Q: The target is an MmcQ/YjbR family DNA-binding protein from Actinomycetes: MAEGSRRARAEDVQELVLQMPHVSVWPGRPDRPIYQVGGKSFVFYRNPRPDAVDPQTGERYADVIVFWVPSEAAKQALLQDEASPFFTTPHFDGHLSVLLRETQIGELTLAELTEAVQEAWLSRASPTRAAAWLRTHTTGAGGHPGERLNRSAQDRESADGHDGHHRDTLSPSDPGAAALARRPR

The starting minibinder is: MSDKKLKDMTIGELFDEYDIDETPYLSLSYENTSKFFRKYVPNGSEEKFKEAIKSGKLLKDFRKYVKEINQ

Structure prediction before any mutation:
């Protein structure tokens, strides 16, 4: 509990990602790793690109990390939270992702970064793997002690239907997005 | 490797060396993306590869490949 309230650090990303099961790292790219679950990317370190530049110097950011998100609603919840360091660029319009600069990672608590990594993994993992992980881990909106309270894997499976109009369940304003956006810290 | 050939570069090295936006190529596994690039990279023709990147042909052909394996 006290550890989750500390500020996140750049070193935490690799540690958190590699704690997730079934993670592989794209070979041949040690300085900007690409992390996958079951062959689907969920977090990666991006090459400096012209859409992501310091507006004062014009220099391309060299420290951008990209996190997948489960839905457009989740993306917008993170982007609309003005306390959040997550951002996007027009290049990522229509892509279910948010961007983070390493230099701003300390604006997140470790718990918030952990949630971002876990949600990215869950959004890309197979429904079977996501369900298995959720059965053994707490994902409730209330926080750490709810280890037996986990989100239904069905919410993730419905979102993966790519259709968006499922009954879902649930979807769009689903708890995962709200939890990330609310950062009660 | 001082004069590393295209065919000997990993996909990650290709992304970095040629300033490729890697994002659209992350829609597939490493194995399947590797198969595309290994087939696509012309033997010894860096100029043709650069032209494919600049013209958007590389991305167009990758998207066609993605359609082929998803059917």
């Amino acid at each position: 509990m006290a550890e989750g309230s500390r500020r996140a650090r750049a070193e935490d990303v690799q540690e958190l990602v590699l704690q997730m099961p079934h993670v592989s790292v794209w070979p041949g790219r040690p300085d900007r790793p690409i992390y996958q679950v079951g062959g689907k990317s969920f977090v990666f370190y991006r090459n400096p690109r012209p859409d992501a530049v310091d507006p004062q110097t014009g220099e391309r950011y060299a420290d951008v990390i990209v996190f997948w998100v489960p839905s457009e609603a989740a993306k917008q919840a993170l982007l609309q939270d003005e306390a959040s360091p997550f951002f996007t660029t027009p290049h990522f319009d229509g892509h279910l992702s948010v961007l983070l600069r390493e230099t701003q990672i300390g604006e997140l608590t470790l718990a918030e970064l952990t949630e971002a990594v876990q949600e990215a993994w869950l959004s890309r993992a197979s429904p079977t793997r996501a369900a298995a992980w959720l059965r053994t881990h707490t994902t409730g909106a209330g926080g750490h002690p709810g280890e037996r309270l986990n989100r239904s894997a069905q919410d993730r499976e419905s979102a993966d239907g790519h259709d968006g109009h499922h009954r879902d369940t649930l979807s769009p304003s689903d708890p995962g997005a709200a939890a990330l956006a609310r950062r009660p810290r | 490797m001082s004069d590393k050939k295209l065919k000997d570069m990993t996909i990650g090295e290709l992304f970095d060396e040629y300033d490729i936006d890697e994002t659209p190529y992350l829609s597939l596994s490493y194995e399947n993306t590797s198969k595309f690039f290994r087939k696509y990279v012309p033997n010894g023709s860096e100029e043709k590869f650069k032209e494919a990147i600049k013209s958007g042909k590389l991305l167009k052909d990758f998207r066609k490949y993605v359609k082929e394996i998803n059917q």

A: All structures and binding changes here are computed predictions, not measurements.

Q: What does S29Y do in the first round?

A: It ranks worse, so the starting design remains the template. The binder's Ser29, in a loop, lies against target Gly39 and shares a backbone hydrogen bond with it. Tyrosine touches target Gly38 and Gly39 but loses that bond. The pose shifts, and binder Asp16 loses its salt bridge to target Arg29. The ring may be too bulky for such a close backbone approach.

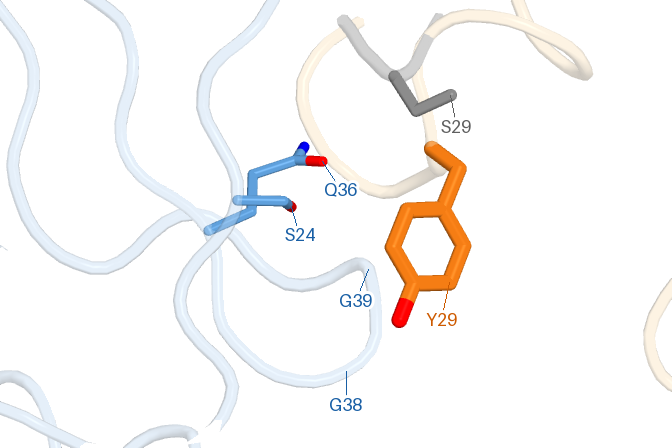
S29Y near target Gln36, Gly38 and Gly39, with the old side chain gray, the new one orange and target residues blue. Each close-up shows one of several predicted models, with close polar atoms joined by dashes; a bond that most other predictions lack is treated as absent in the text.

Q: What about Y25W, in the binder's second helix?

A: Predicted affinity holds about level, and the template stays. Either ring only grazes target Trp26, so the larger one finds little to grip. Elsewhere, some contacts form and others break.

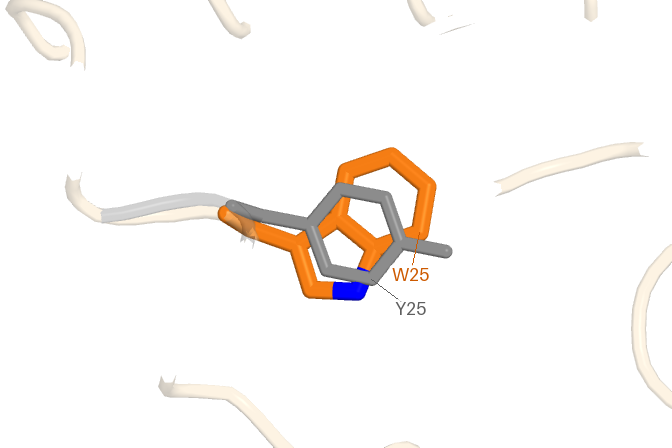
Y25W, with no target residue close enough to be drawn.

Q: And I20L?

A: It ranks about the same and is not kept. In the loop before the second helix, isoleucine and leucine both merely brush target Asn47 and Arg49, so where the side chain branches seems to matter little.

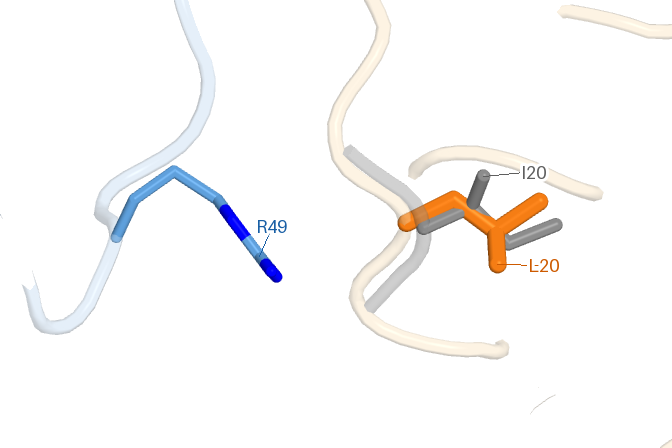
I20L beside target Arg29's fellow basic residue Arg49.

Q: How does E22D fare?

A: The modelled interaction gets stronger, and this variant becomes the template. In the binder's second helix, aspartate keeps glutamate's salt bridge to target Arg29 and its hydrogen bond to the backbone of target Asn47, while giving up packing against Phe44, Arg46 and Asn47. The shorter side chain may let the neighbouring loop settle, since binder Ile20 gains a backbone hydrogen bond to Asn47. Binder Asp16 loses its own bond there but pairs with target Arg32.

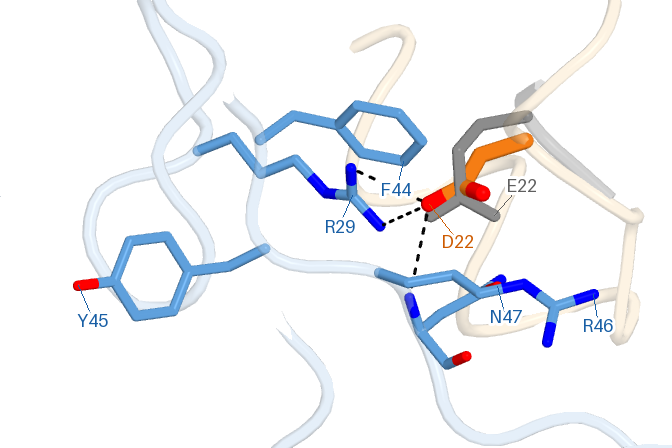
E22D among target Arg29, Phe44, Arg46 and Asn47.

Q: What happens one position along, with T23I?

A: Predicted affinity falls sharply, so threonine stays. Isoleucine keeps the packing against target Phe44 and adds Phe92, so the contacts don't explain the drop. One possibility is that this spot, near target histidines and an arginine, needs a polar group.

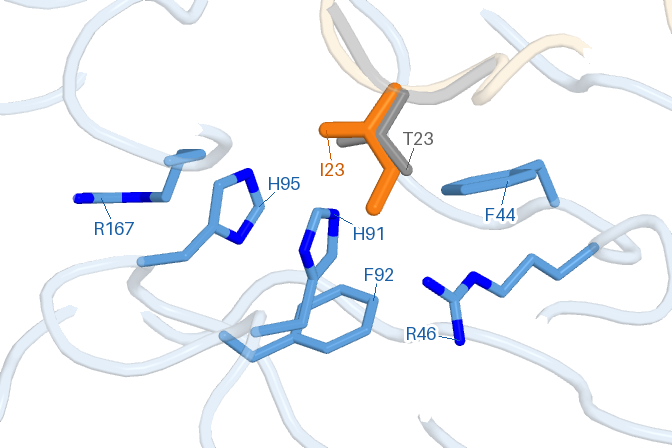
T23I near target Phe44, Arg46, His91, Phe92 and His95, with the old binder laid onto the new pose.

Q: What comes of G12F, in the first helix?

A: It is a better predicted binder and takes over as the template, carrying E22D along. The binder's glycine scarcely reaches target Arg29, whereas phenylalanine rests against target Trp26, Gly28, Arg29 and Ile34. The ring probably fills vacant space on a largely nonpolar patch. Binder Asp21 also gains a salt bridge to target Arg46, though binder Phe15 leaves target Trp26 and binder Asp16 loses its pairing with Arg29.

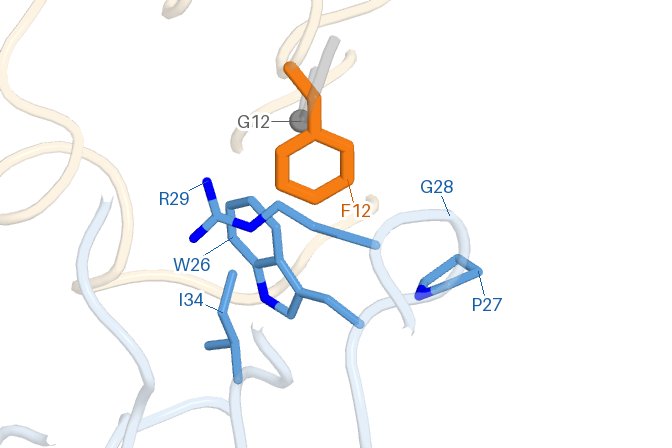
G12F among target Trp26, Gly28, Arg29 and Ile34.

Q: The next round combines D22E, T23I and L28T. What is the result?

A: It ranks far worse, and none of the changes is kept. Binder Ile23 touches target Phe92 but loses the Phe44 packing and the hydrogen bond to Arg46 that threonine makes in this template. Binder Glu22 still pairs with target Arg29, and binder Thr28 retains the backbone bond to target Gln36. The pose moves, and the salt bridge from binder Asp21 to Arg46 breaks. T23I is a suspect given its effect alone, but the blame cannot be divided.

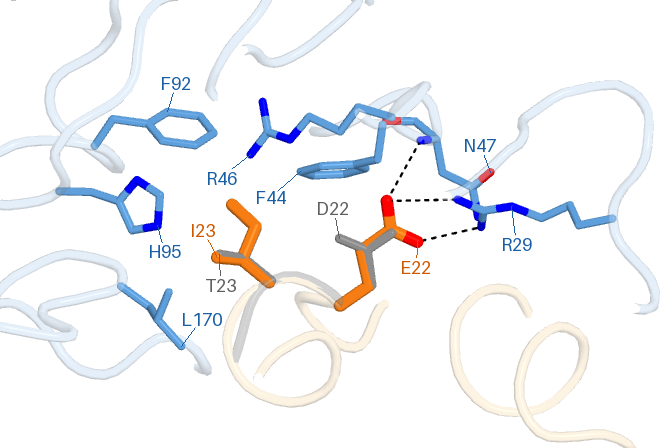
D22E and T23I near target Arg29, Phe44, Arg46, Asn47 and Phe92, with the old binder laid onto the new pose.

Q: What does D22L do?

A: Predicted binding is essentially unchanged, and the template keeps aspartate. Leucine gives up the salt bridge to target Arg29 and the hydrogen bonds to Asn47, and instead leans on target Phe44 and Asn47. Nonpolar packing apparently compensates, so the charge looks dispensable.

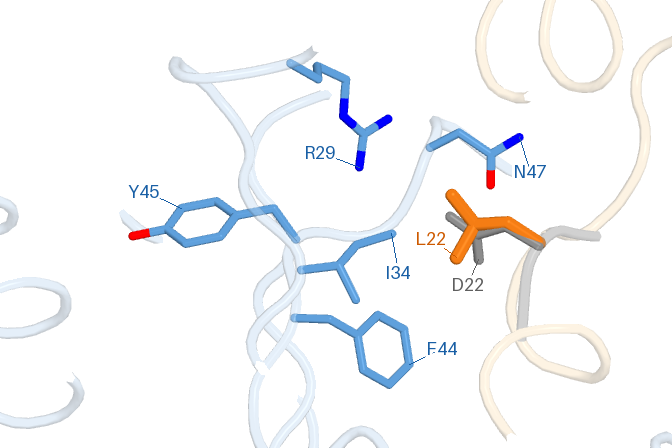
D22L near target Arg29, Phe44 and Asn47, with the old binder laid onto the new pose.

Q: And L26A, further along that helix?

A: This ranks about level with the template, which stays. Alanine loses contact with target Phe44 but still touches Trp26 and Ile34, and its backbone still bonds to target Gln36 and Ser41. The pose shifts, bringing binder Asp21 near the like charge of target Asp51. The backbone bonds may matter more here than side chain bulk.

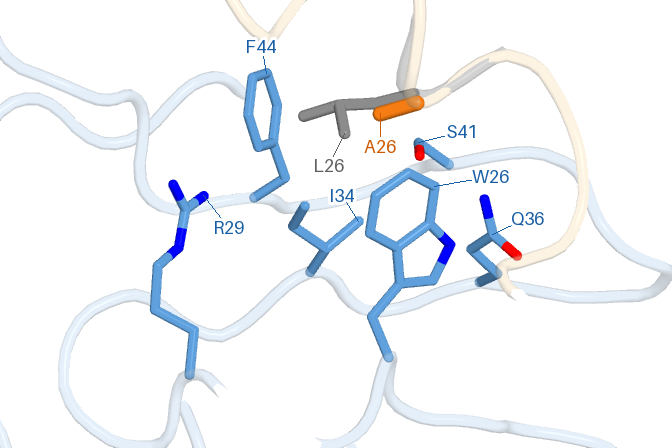
L26A among target Trp26, Ile34, Gln36, Ser41 and Phe44.

Q: How do L28V, Y30E and T33A fare together?

A: The variant is a far poorer predicted binder and is dropped. It cannot be placed on the target reliably, so its contacts are unknown. In the template, binder Leu28 bonds to target Gln36 through its backbone, while Tyr30 and Thr33 in the binder's third helix both rest on target Trp26. Stripping that tryptophan's cover could be costly, but no change is isolated.

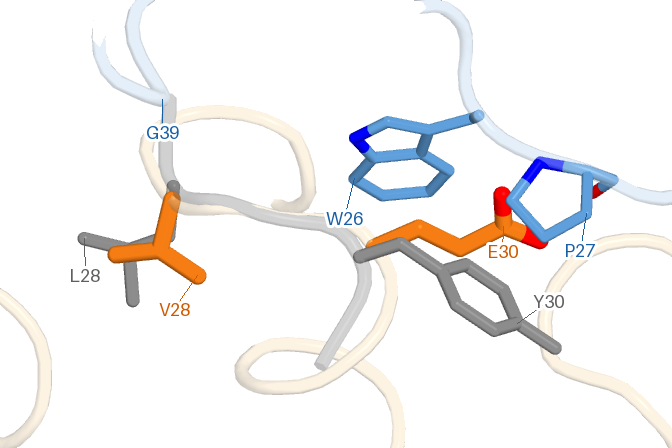
Y30E and L28V near target Trp26, Pro27 and Gly39, with the variant laid onto the earlier design's pose.

Q: What about D22E, T23I and K39R?

A: The modelled interaction gets much weaker, leaving the template in place. Binder position 39 makes no lasting target contact as lysine or arginine. Binder Glu22 keeps the salt bridge to target Arg29, and binder Ile23 meets target Phe44 and Phe92 but cannot hydrogen bond to Arg46. Binder Ile20 and Asp21 lose their links to target Asn47, Arg46 and Arg49. The other variant with D22E and T23I loses these too, which points toward that pair.

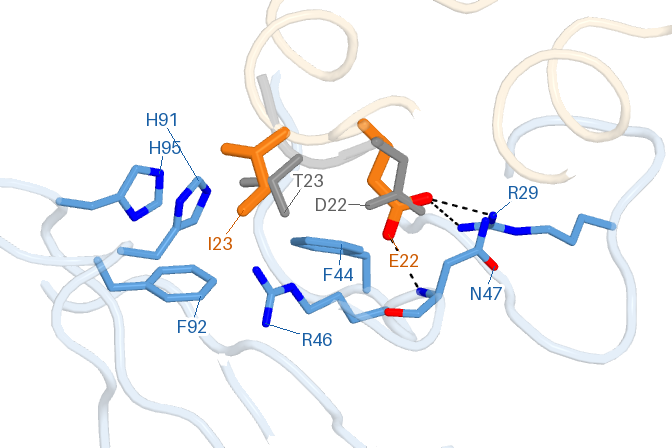
D22E and T23I among target Arg29, Phe44, Arg46, Asn47 and Phe92.

Q: What does Y30V do alone?

A: It is predicted to weaken binding greatly, so tyrosine stays. The binder's ring spans target Trp26 and Pro27, while valine reaches only Trp26. Aromatic rings stack well on proline, and a short branched side chain probably cannot replace that broad face.

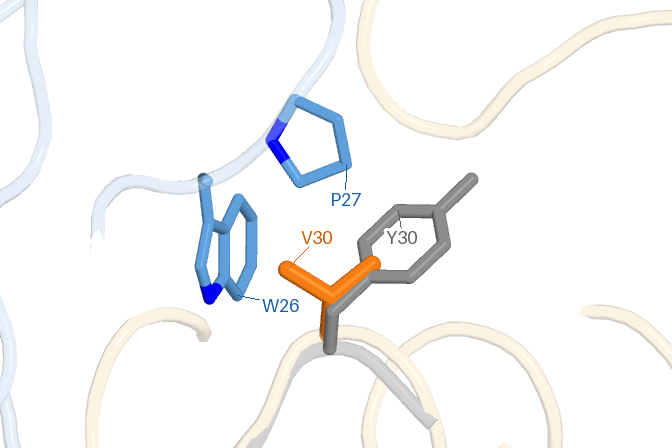
Y30V beside target Trp26 and Pro27, with the old binder laid onto the new pose.

Q: And I20E with T23F and L26M?

A: That ranks far worse and is set aside. No dependable pose emerges, so contacts cannot explain it. The changes all fall in the stretch that holds target Asn47, Arg46 and Phe44 in the template. Another nonpolar side chain at binder position 23 may contribute, but that is untested alone.

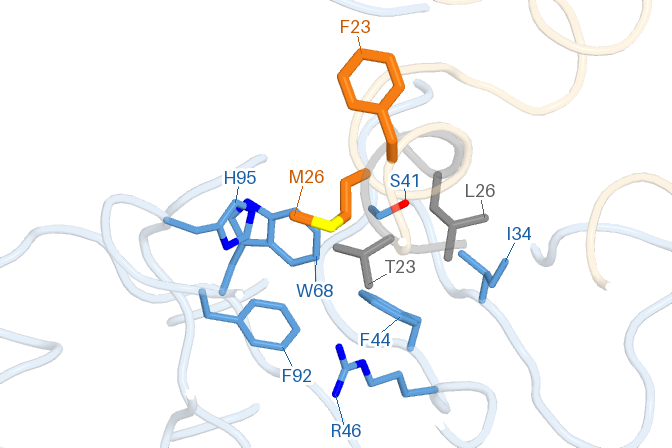
L26M and T23F near target Ile34, Phe44, Arg46, Trp68, Phe92 and His95.

Q: What follows from T23E, L26I and I53V?

A: Predicted affinity rises, and all three changes enter the template. Binder Glu23 keeps the packing on target Phe44, adds Phe92, and trades threonine's hydrogen bond to Arg46 for bonds to His91 and His95. Its carbon chain can lie against the rings while its carboxylate meets the histidines. Binder Ile26 preserves leucine's contacts, and position 53, in the fourth helix, has no steady contact either way. Binder Asp21 also gains a salt bridge to target Arg49. T23E is the likeliest contributor, though the round does not isolate it.

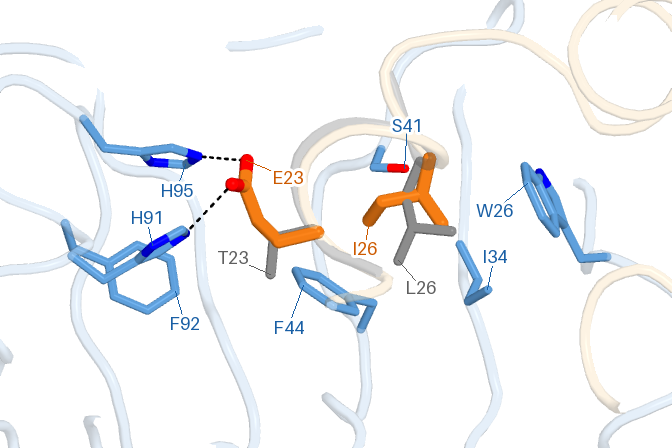
L26I and T23E among target Trp26, Ile34, Phe44, His91, Phe92 and His95.

Q: How does Y30F compare?

A: The modelled interaction is about as strong as before, and the template retains tyrosine. Phenylalanine covers target Trp26 and Pro27 too. Together with the valine result, this suggests that the ring matters and the hydroxyl adds little.

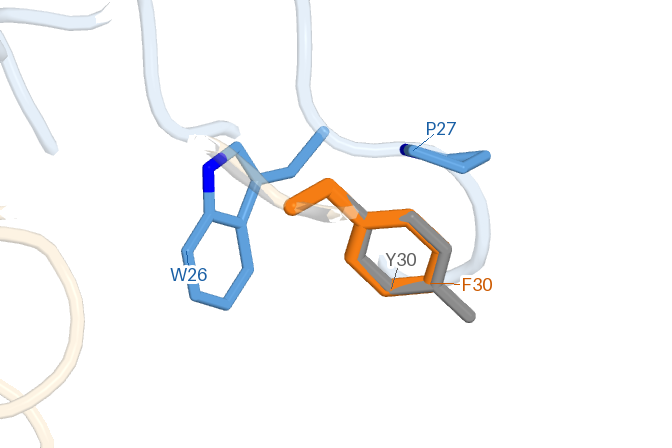
Y30F beside target Trp26 and Pro27, with the old binder laid onto the new pose.

Q: What does L28D do?

A: Predicted affinity falls steeply, so leucine stays. This binder loop residue keeps its backbone bond to target Gln36, yet farther away binder Ile20, Asp21 and Asp22 lose contacts with target Asn47 and Arg46. The local contacts don't account for this, but a charge here may disturb how the binder holds its helices.

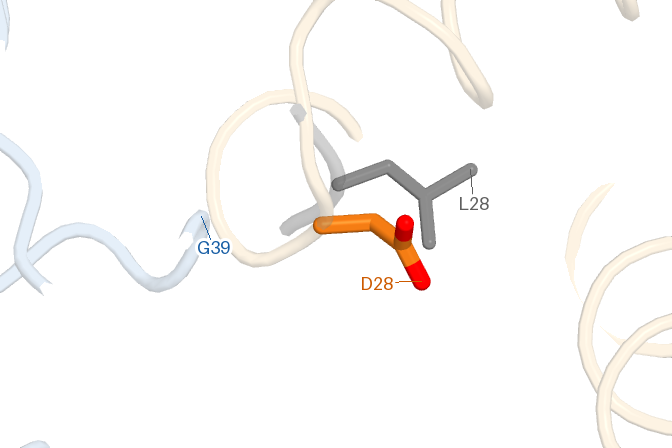
L28D near target Gly39.

Q: Which design comes out best overall?

A: The one carrying G12F, E22D, T23E, L26I and I53V. It ranks far better than the start, and its interface is predicted with confidence.

Its sequence is: MSDKKLKDMTIFELFDEYDIDDEPYISLSYENTSKFFRKYVPNGSEEKFKEAVKSGKLLKDFRKYVKEINQ

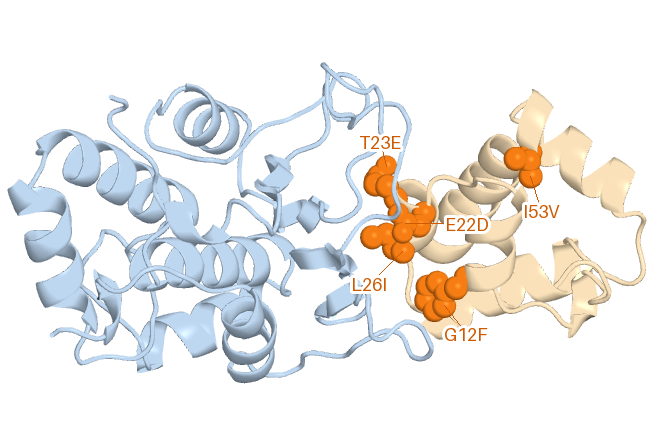
The final complex, with the target pale blue, the binder pale orange and side chains that differ from the start as orange spheres.

Q: What does this target want from a binder?

A: The predictions favor aromatic cover around target Trp26: phenylalanine at binder position 12, and tyrosine or phenylalanine at 30 to reach Pro27 as well, supported by binder Ile11 and Thr33. Binder position 26 accepts small or branched nonpolar side chains, with its backbone bonded to target Gln36 and Ser41.

They also favor an acidic stretch, with binder Asp19 and Asp21 facing target Arg46, Arg49 and Arg60. At binder position 22, aspartate outranks glutamate, and leucine does about as well as aspartate. Position 23 appears to need a polar side chain, and the best design has glutamate there, reaching target His91 and His95.

The changes to avoid, by these predictions, are isoleucine at binder position 23, aspartate at 28, tyrosine at 29 and loss of the ring at 30.